Target, acyl carrier protein from Cytophagales: MKKQVIDILKEFGIPESAITDQTHFSRDLGMDSLDSVDLIMQLEREFGIRIPDEDYHKLTTVQDVLTYLEAEQAATA

Starting nanobody, numbered sequentially rather than by an antibody scheme: QLQLVESGGGLVQAGGSMRLSCAASRNFFNLWVGWHRQAPGKQRELVAKIFFRRIEYADSVKGRFTISRDNTKNTVYLQMNSLKVEDTAVYYCAADDPMGDRSYWGQGTQVTVSS

All structures and binding changes described here are computed predictions, not measurements.

## Variant 1: F28V, L31F

With F28V and L31F, the binder is expected to bind more tightly than the starting design, which has no reliable pose. Neither new CDR1 side chain makes a lasting target contact, so the contacts do not explain the gain, although an effect on loop shape is possible. This variant becomes the current lead.

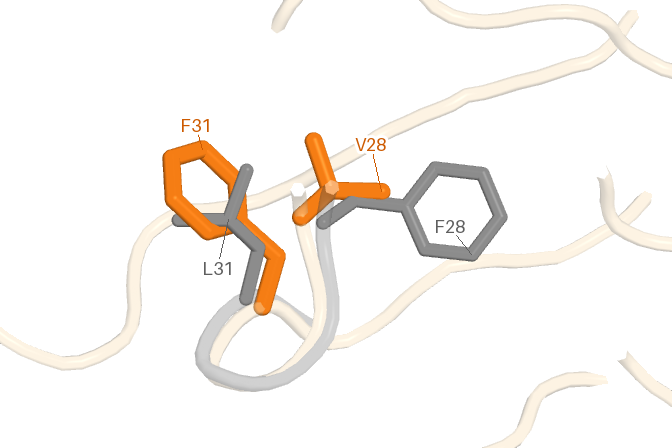
F28V and L31F, with old side chains gray and new ones orange; target residues, otherwise blue, are too distant to appear. Here and below, any dashes link polar atoms that lie close in one sampled model; the text goes by what most predictions agree on, which may be fewer bonds.

## Variant 2: F29H, F51R, F52R

The F29H/F51R/F52R variant is predicted to be a far worse binder than the current lead and is dropped. In the lead, CDR1 Phe29 rests on target Ile14, Pro15, Ala18 and Leu29. In CDR2, Phe51 grazes the target, while Phe52 nestles against target Phe12, Ile14, Gly30, Met31 and Asp35. The variant cannot be placed reliably, perhaps because Arg52 brings charge to a largely nonpolar patch.

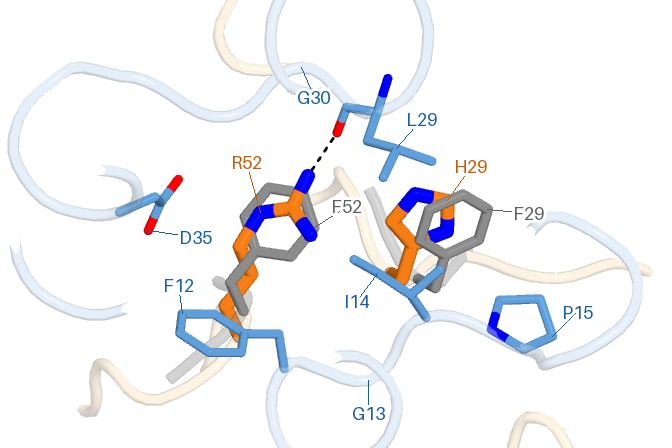
F52R and F29H, with target Phe12, Ile14, Pro15 and Leu29.

## Variant 3: F52M, R54F

The F52M/R54F variant is modelled to bind far worse, so the lead stands. Binder Arg54 in CDR2 forms salt bridges with target Asp32 and Asp35 and lies against Leu34. Phenylalanine cannot pair with those carboxylates, and methionine replaces the Phe52 ring with a flexible chain. Either swap could explain the lack of a dependable pose.

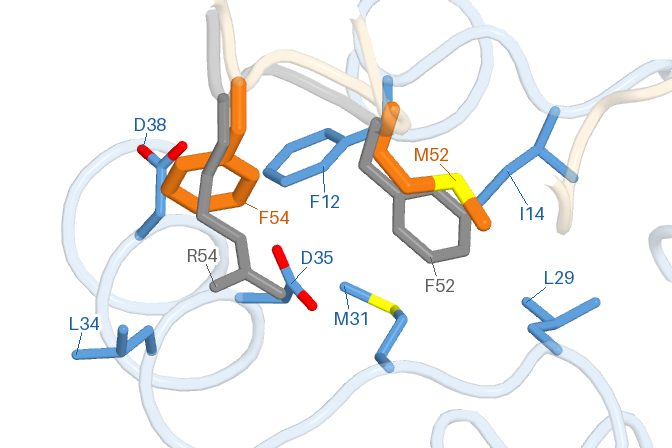
F52M and R54F laid onto the earlier design's pose, with target Phe12, Met31, Leu34 and Asp35.

## Variant 4: F29H, F51R, R53L

Following F29H, F51R and R53L, the complex shows improved predicted binding, and all three swaps pass into the current lead. Where binder Phe51 only brushes target Gly30 and Asp35, Arg51 hydrogen-bonds to the Gly30 backbone and forms a salt bridge with Asp35. Leu53, also in CDR2, gives up a salt bridge to target Asp38 but keeps the packing against Glu11, Phe12, Asp38 and Gln42. Binder His29 retains only target Ile14 and Pro15.

Elsewhere, framework Arg69 gains a hydrogen bond to the target Glu11 backbone and contact with Gly13, while binder Arg54 loses touch with target Leu34. The polar bonds of Arg51 are a plausible source of the gain, but no swap is isolated here.

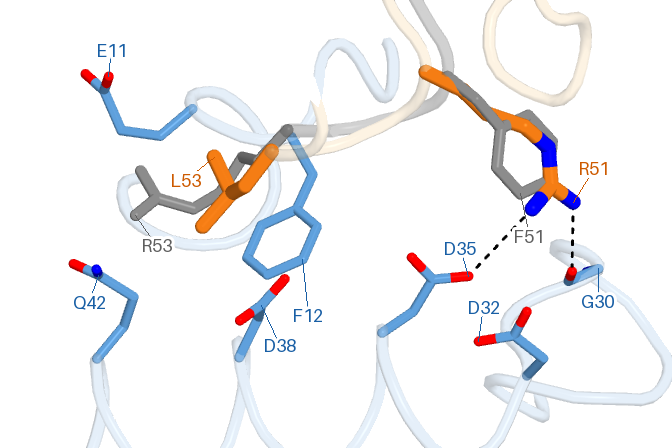
R53L and F51R, with target Phe12, Gly30, Asp35 and Asp38.

## Variant 5: N27D, F52W, L53Y

Upon N27D, F52W and L53Y, the complex is predicted to form far less readily, and the swaps are discarded. CDR1 Asn27, which leans on target Pro15, becomes charged, and both binder side chains beside target Phe12 grow. Crowding may be responsible, but there is no trustworthy pose to confirm it.

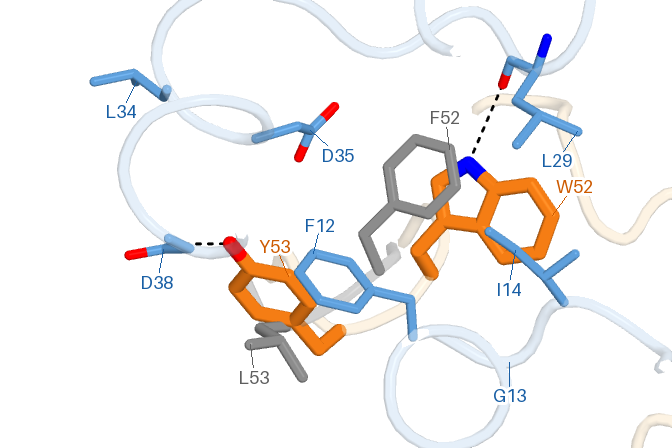
F52W and L53Y, with target Phe12, Ile14, Asp35 and Asp38.

## Variant 6: L53F, R54H

With L53F and R54H, the binder is expected to bind far less tightly, leaving the lead unchanged. No clear binding mode emerges. Histidine is shorter than arginine and mostly neutral, so it probably cannot sustain the salt bridges to target Asp32 and Asp35. The ring at binder position 53 may also fit poorly.

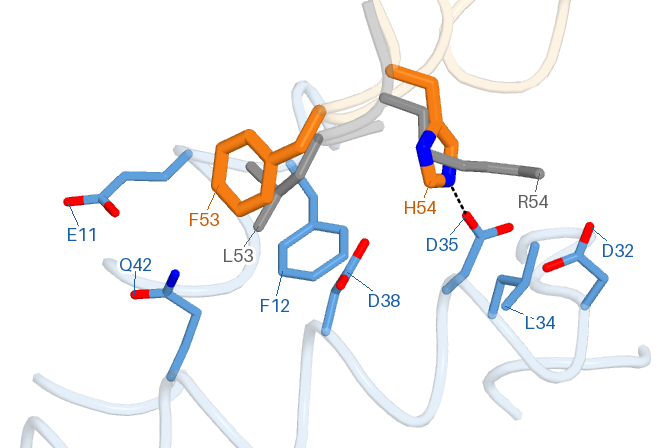
L53F and R54H, with target Phe12, Asp32, Asp35 and Asp38.

## Variant 7: F52R

The F52R variant is computed to bind far worse and is not kept. This swap alone is enough to leave the pose uncertain. The likely reason is that target Phe12, Ile14 and Met31 offer a greasy surface that suits a phenyl ring better than a charged guanidinium group, even with Asp35 nearby.

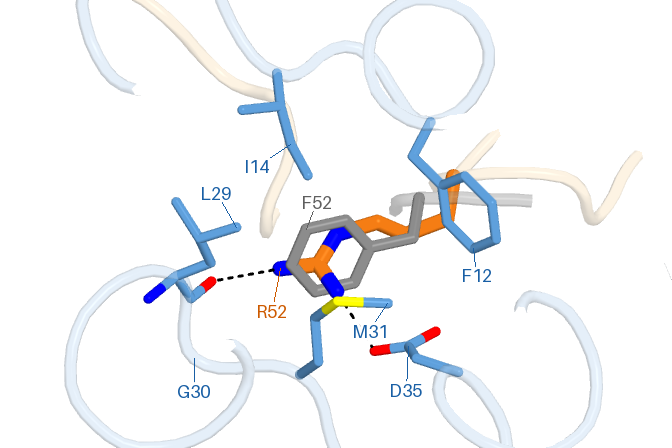
F52R, with target Phe12, Ile14, Met31 and Asp35.

## Variant 8: P98E

The P98E variant is predicted to be about as good a binder as the current lead, which keeps its proline. Neither side chain at this CDR3 position engages the target consistently, which may be why the added charge matters so little.

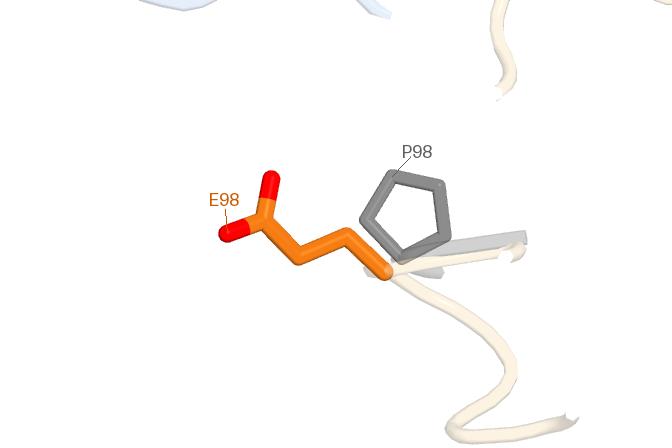
P98E, with no target residue near enough to be drawn.

## Variant 9: N27I, F52D, R54H

Following N27I, F52D and R54H, the complex shows severely impaired predicted binding, and the lead is retained. The variant has no settled pose. Binder Asp52 would place a carboxylate among nonpolar target residues and near Asp35, just as the neighbouring Arg54 charge is lost. Any effect of binder Ile27 beside target Pro15 cannot be separated from these.

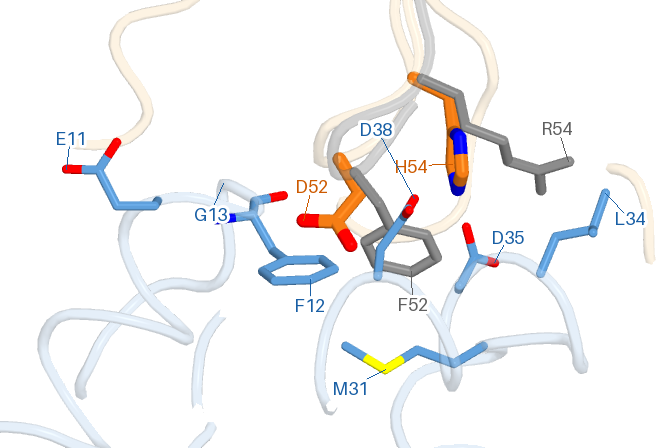
F52D and R54H laid onto the earlier design's pose, with target Phe12, Met31, Leu34 and Asp35.

## Variant 10: F52I, L53M, R54Y

Upon F52I, L53M and R54Y, the modelled complex forms far less readily, so none is carried forward. Binder positions 52 and 53 stay hydrophobic but change shape, and Tyr54 offers no charge to the target aspartates. Poorer packing, lost charge pairing or both could account for the unresolved pose.

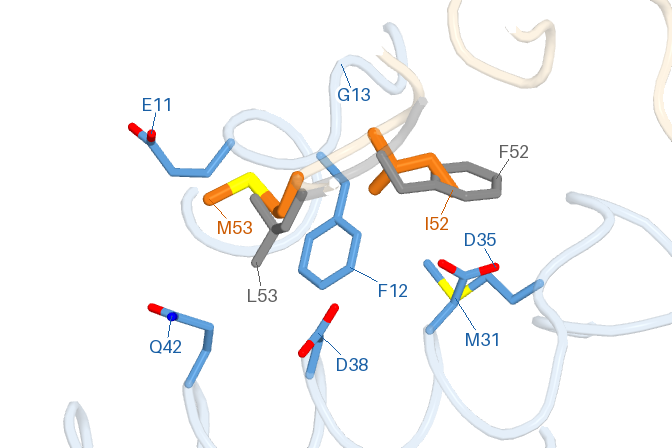
F52I and L53M laid onto the earlier design's pose, with target Phe12, Met31, Asp38 and Gln42.

## Variant 11: F52R, L53R, I55T

With F52R, L53R and I55T, the binder is expected to bind far less tightly, and the variant is set aside. It has no reliable placement, as with F52R alone, so that swap is probably sufficient. Binder Arg53 is tolerated in an earlier lead, and CDR2 Ile55 has no persistent target contact to lose.

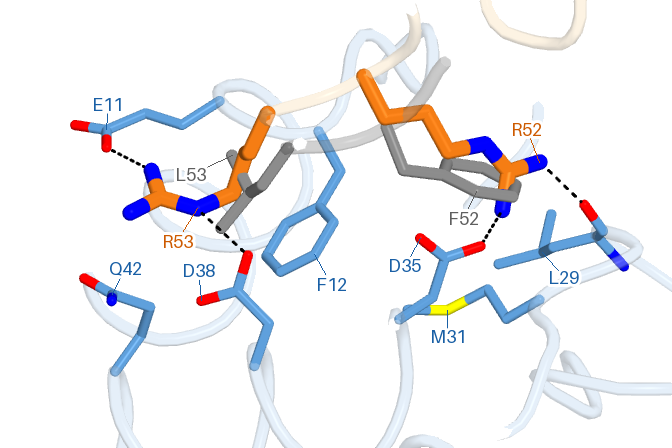
F52R and L53R, with target Phe12, Met31, Asp35 and Asp38.

## Variant 12: N30H, R51A, F52W

The N30H/R51A/F52W variant is predicted to be a far worse binder than the current lead, which stays. Binder Ala51 cannot reproduce arginine's bonds to target Gly30 and Asp35, and Trp52 may be too bulky for the phenylalanine site. CDR1 Asn30 only skims target Leu29, so its replacement seems a less likely cause of the ill-defined pose.

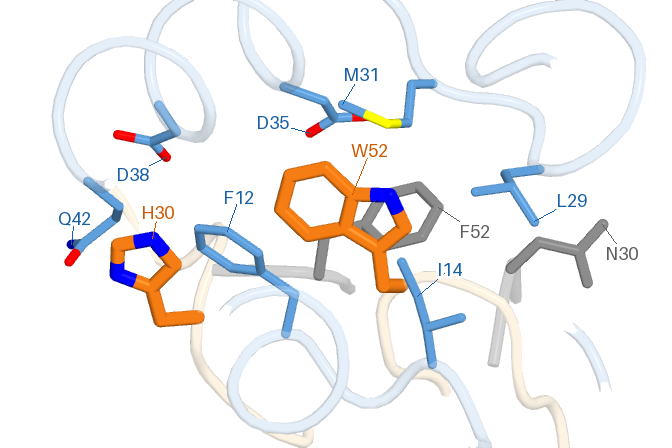
F52W and N30H, with target Phe12, Ile14, Leu29 and Met31.

## Variant 13: F52E

The F52E variant is modelled to bind far worse and is rejected. No convincing pose remains. Glutamate would have to shed water to lie against target Phe12, Ile14 and Met31, and would probably be repelled by Asp35. Charge of either sign thus appears unsuited to binder position 52.

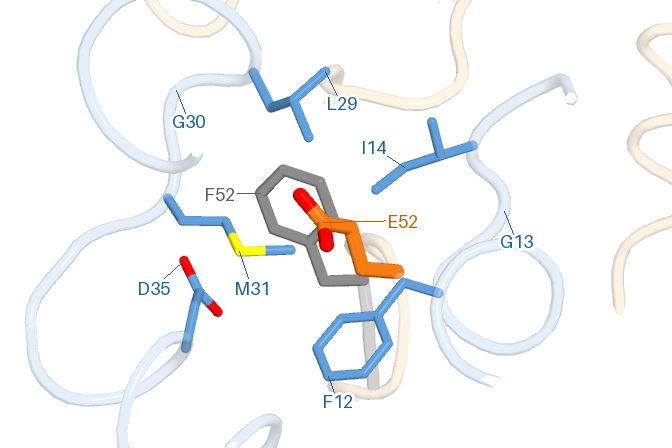
F52E laid onto the earlier design's pose, with target Phe12, Ile14, Met31 and Asp35.

## Variant 14: F52L

Following F52L, predicted binding is greatly impaired, and the lead keeps Phe52. Even this conservative swap leaves the binder without a dependable pose. Hydrophobicity alone seems insufficient: the patch around target Phe12 and Met31 probably needs the size and flat face of the phenyl ring.

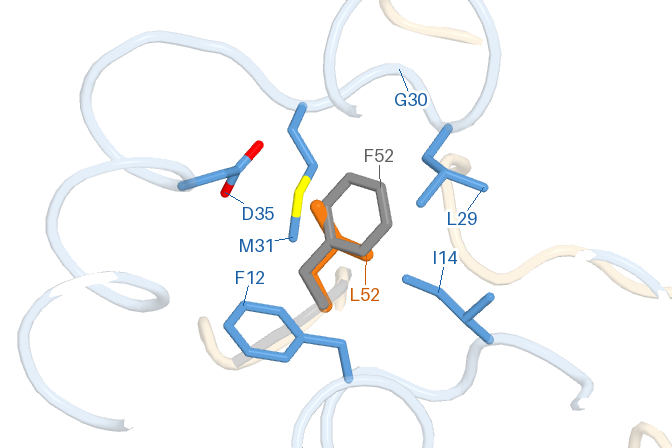
F52L, with target Phe12, Ile14, Gly30 and Met31.

## Variant 15: H29F

Upon H29F, the complex is predicted to form more readily, making this variant the current lead. Binder Phe29 keeps histidine's contacts with target Ile14 and Pro15 and also reaches target Leu29. The larger, less polar ring probably covers these aliphatic side chains better. This reversal suggests that variant 4 improves despite F29H.

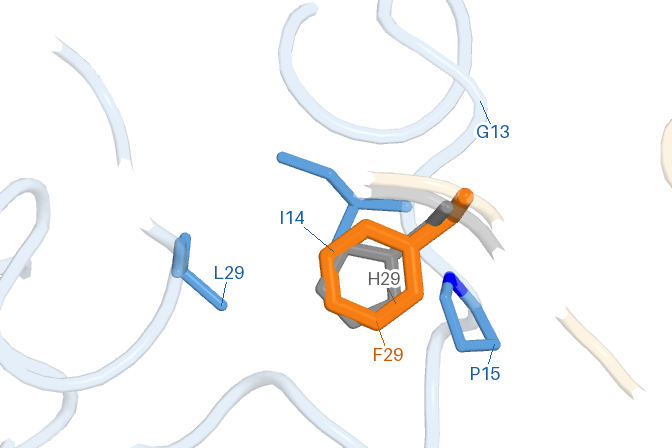
H29F, with target Gly13, Ile14, Pro15 and Leu29.

## Variant 16: F29H, D96Y, R102E

With F29H, D96Y and R102E, the binder is expected to bind less tightly, so the lead holds. Binder His29 again touches target Ile14 and Pro15 but misses Leu29. CDR3 positions 96 and 102 make no stable target contact before or after. Together with variant 15, this points to F29H as the likely cause.

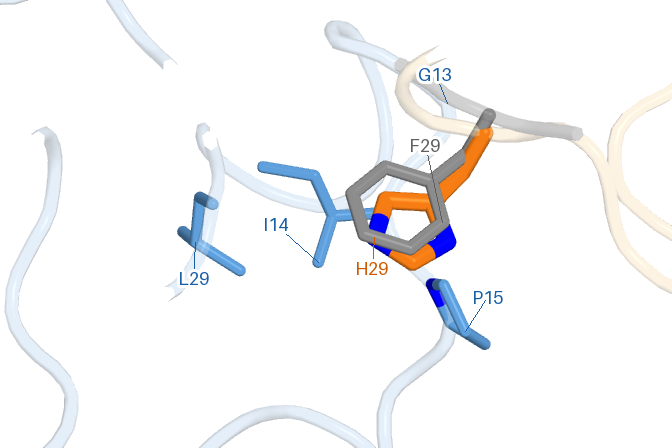
F29H, with target Gly13, Ile14, Pro15 and Leu29.

## Variant 17: R54Y

The R54Y variant is computed to be a far worse binder than the current lead and is dropped. In this lead, Arg54 pairs with target Asp32 and Asp35 and once more lies against Leu34. With tyrosine, the pose becomes unreliable. A neutral ring could offer packing but no salt bridge, which suggests that the positive charge is important.

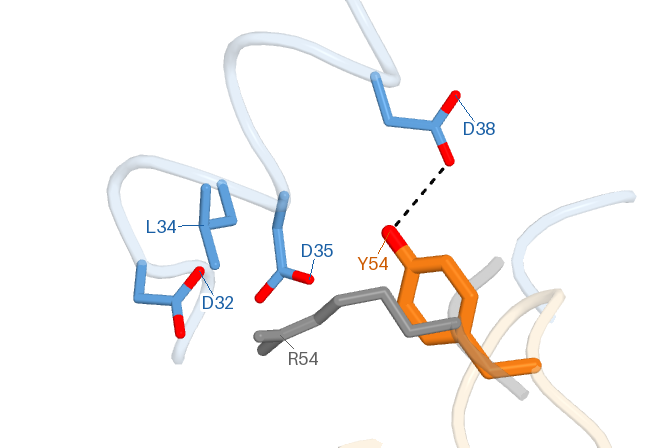
R54Y, with target Asp32, Leu34, Asp35 and Asp38.

## Variant 18: F29Y, F52L, R54M

The F29Y/F52L/R54M variant is predicted to bind far worse and is not adopted. F52L alone could explain the absence of a clear pose, and Met54 also removes the charge facing the target aspartates. The effect of the hydroxyl on binder Tyr29 cannot be judged against that background.

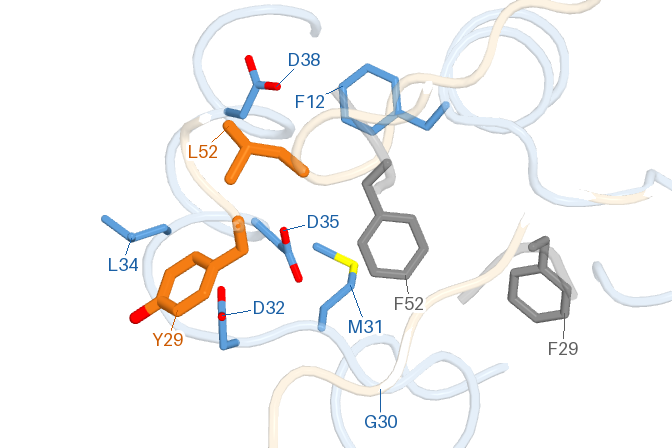
F52L and F29Y, with target Phe12, Gly30, Met31 and Asp35.

## Variant 19: N27D, L53Y

Following N27D and L53Y, the complex shows sharply impaired predicted binding, and the lead is unchanged. The pose is uncertain even with binder Phe52 and Arg54 intact. Tyrosine may be too large where binder Leu53 meets target Phe12, Asp38 and Gln42, or binder Asp27 may be unwelcome near Pro15 on this acidic target. Neither swap is tested alone.

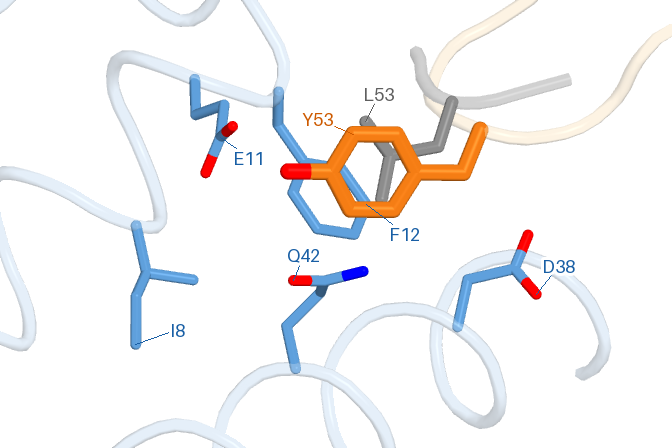
L53Y, with target Glu11, Phe12, Asp38 and Gln42.

## Final design and target preferences

The best design is variant 15, which carries F28V, L31F, F51R and R53L. It is predicted to bind far better than the starting design, with moderate confidence in the modelled interface.

Final sequence: QLQLVESGGGLVQAGGSMRLSCAASRNVFNFWVGWHRQAPGKQRELVAKIRFLRIEYADSVKGRFTISRDNTKNTVYLQMNSLKVEDTAVYYCAADDPMGDRSYWGQGTQVTVSS

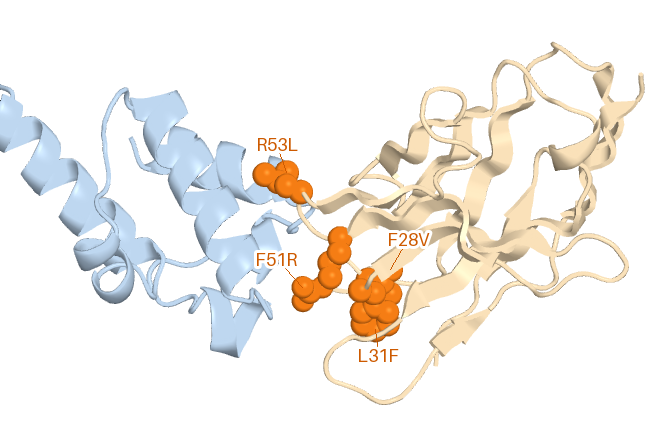
The final complex, with the target pale blue, the binder pale orange and side chains that differ from the start as orange spheres.

The predictions favor a CDR2 that combines nonpolar packing with positive charge. Binder Phe52 covers the patch formed by target Phe12, Ile14 and Met31, while binder Arg51 pairs with target Asp35 and binder Arg54 with target Asp32 and Asp35. Binder Leu53 fits against target Phe12, Asp38 and Gln42.

In CDR1, phenylalanine is favored over histidine at position 29, facing target Ile14, Pro15 and Leu29, and binder Asn27 also rests on Pro15. Binder Val28 and Phe31 are favored as a pair, perhaps indirectly. Framework Arg69 and Asn71 add hydrogen bonds to the target backbone from Lys10 to Phe12, whereas the CDR3 positions tested contribute no lasting contact.

The clearest swaps to avoid, by these predictions, are replacing binder Phe52, even with leucine, and removing the charge of Arg54. Aromatic residues at position 53, aspartate at 27 and alanine at 51 also appear unfavorable, although each is seen only alongside other swaps.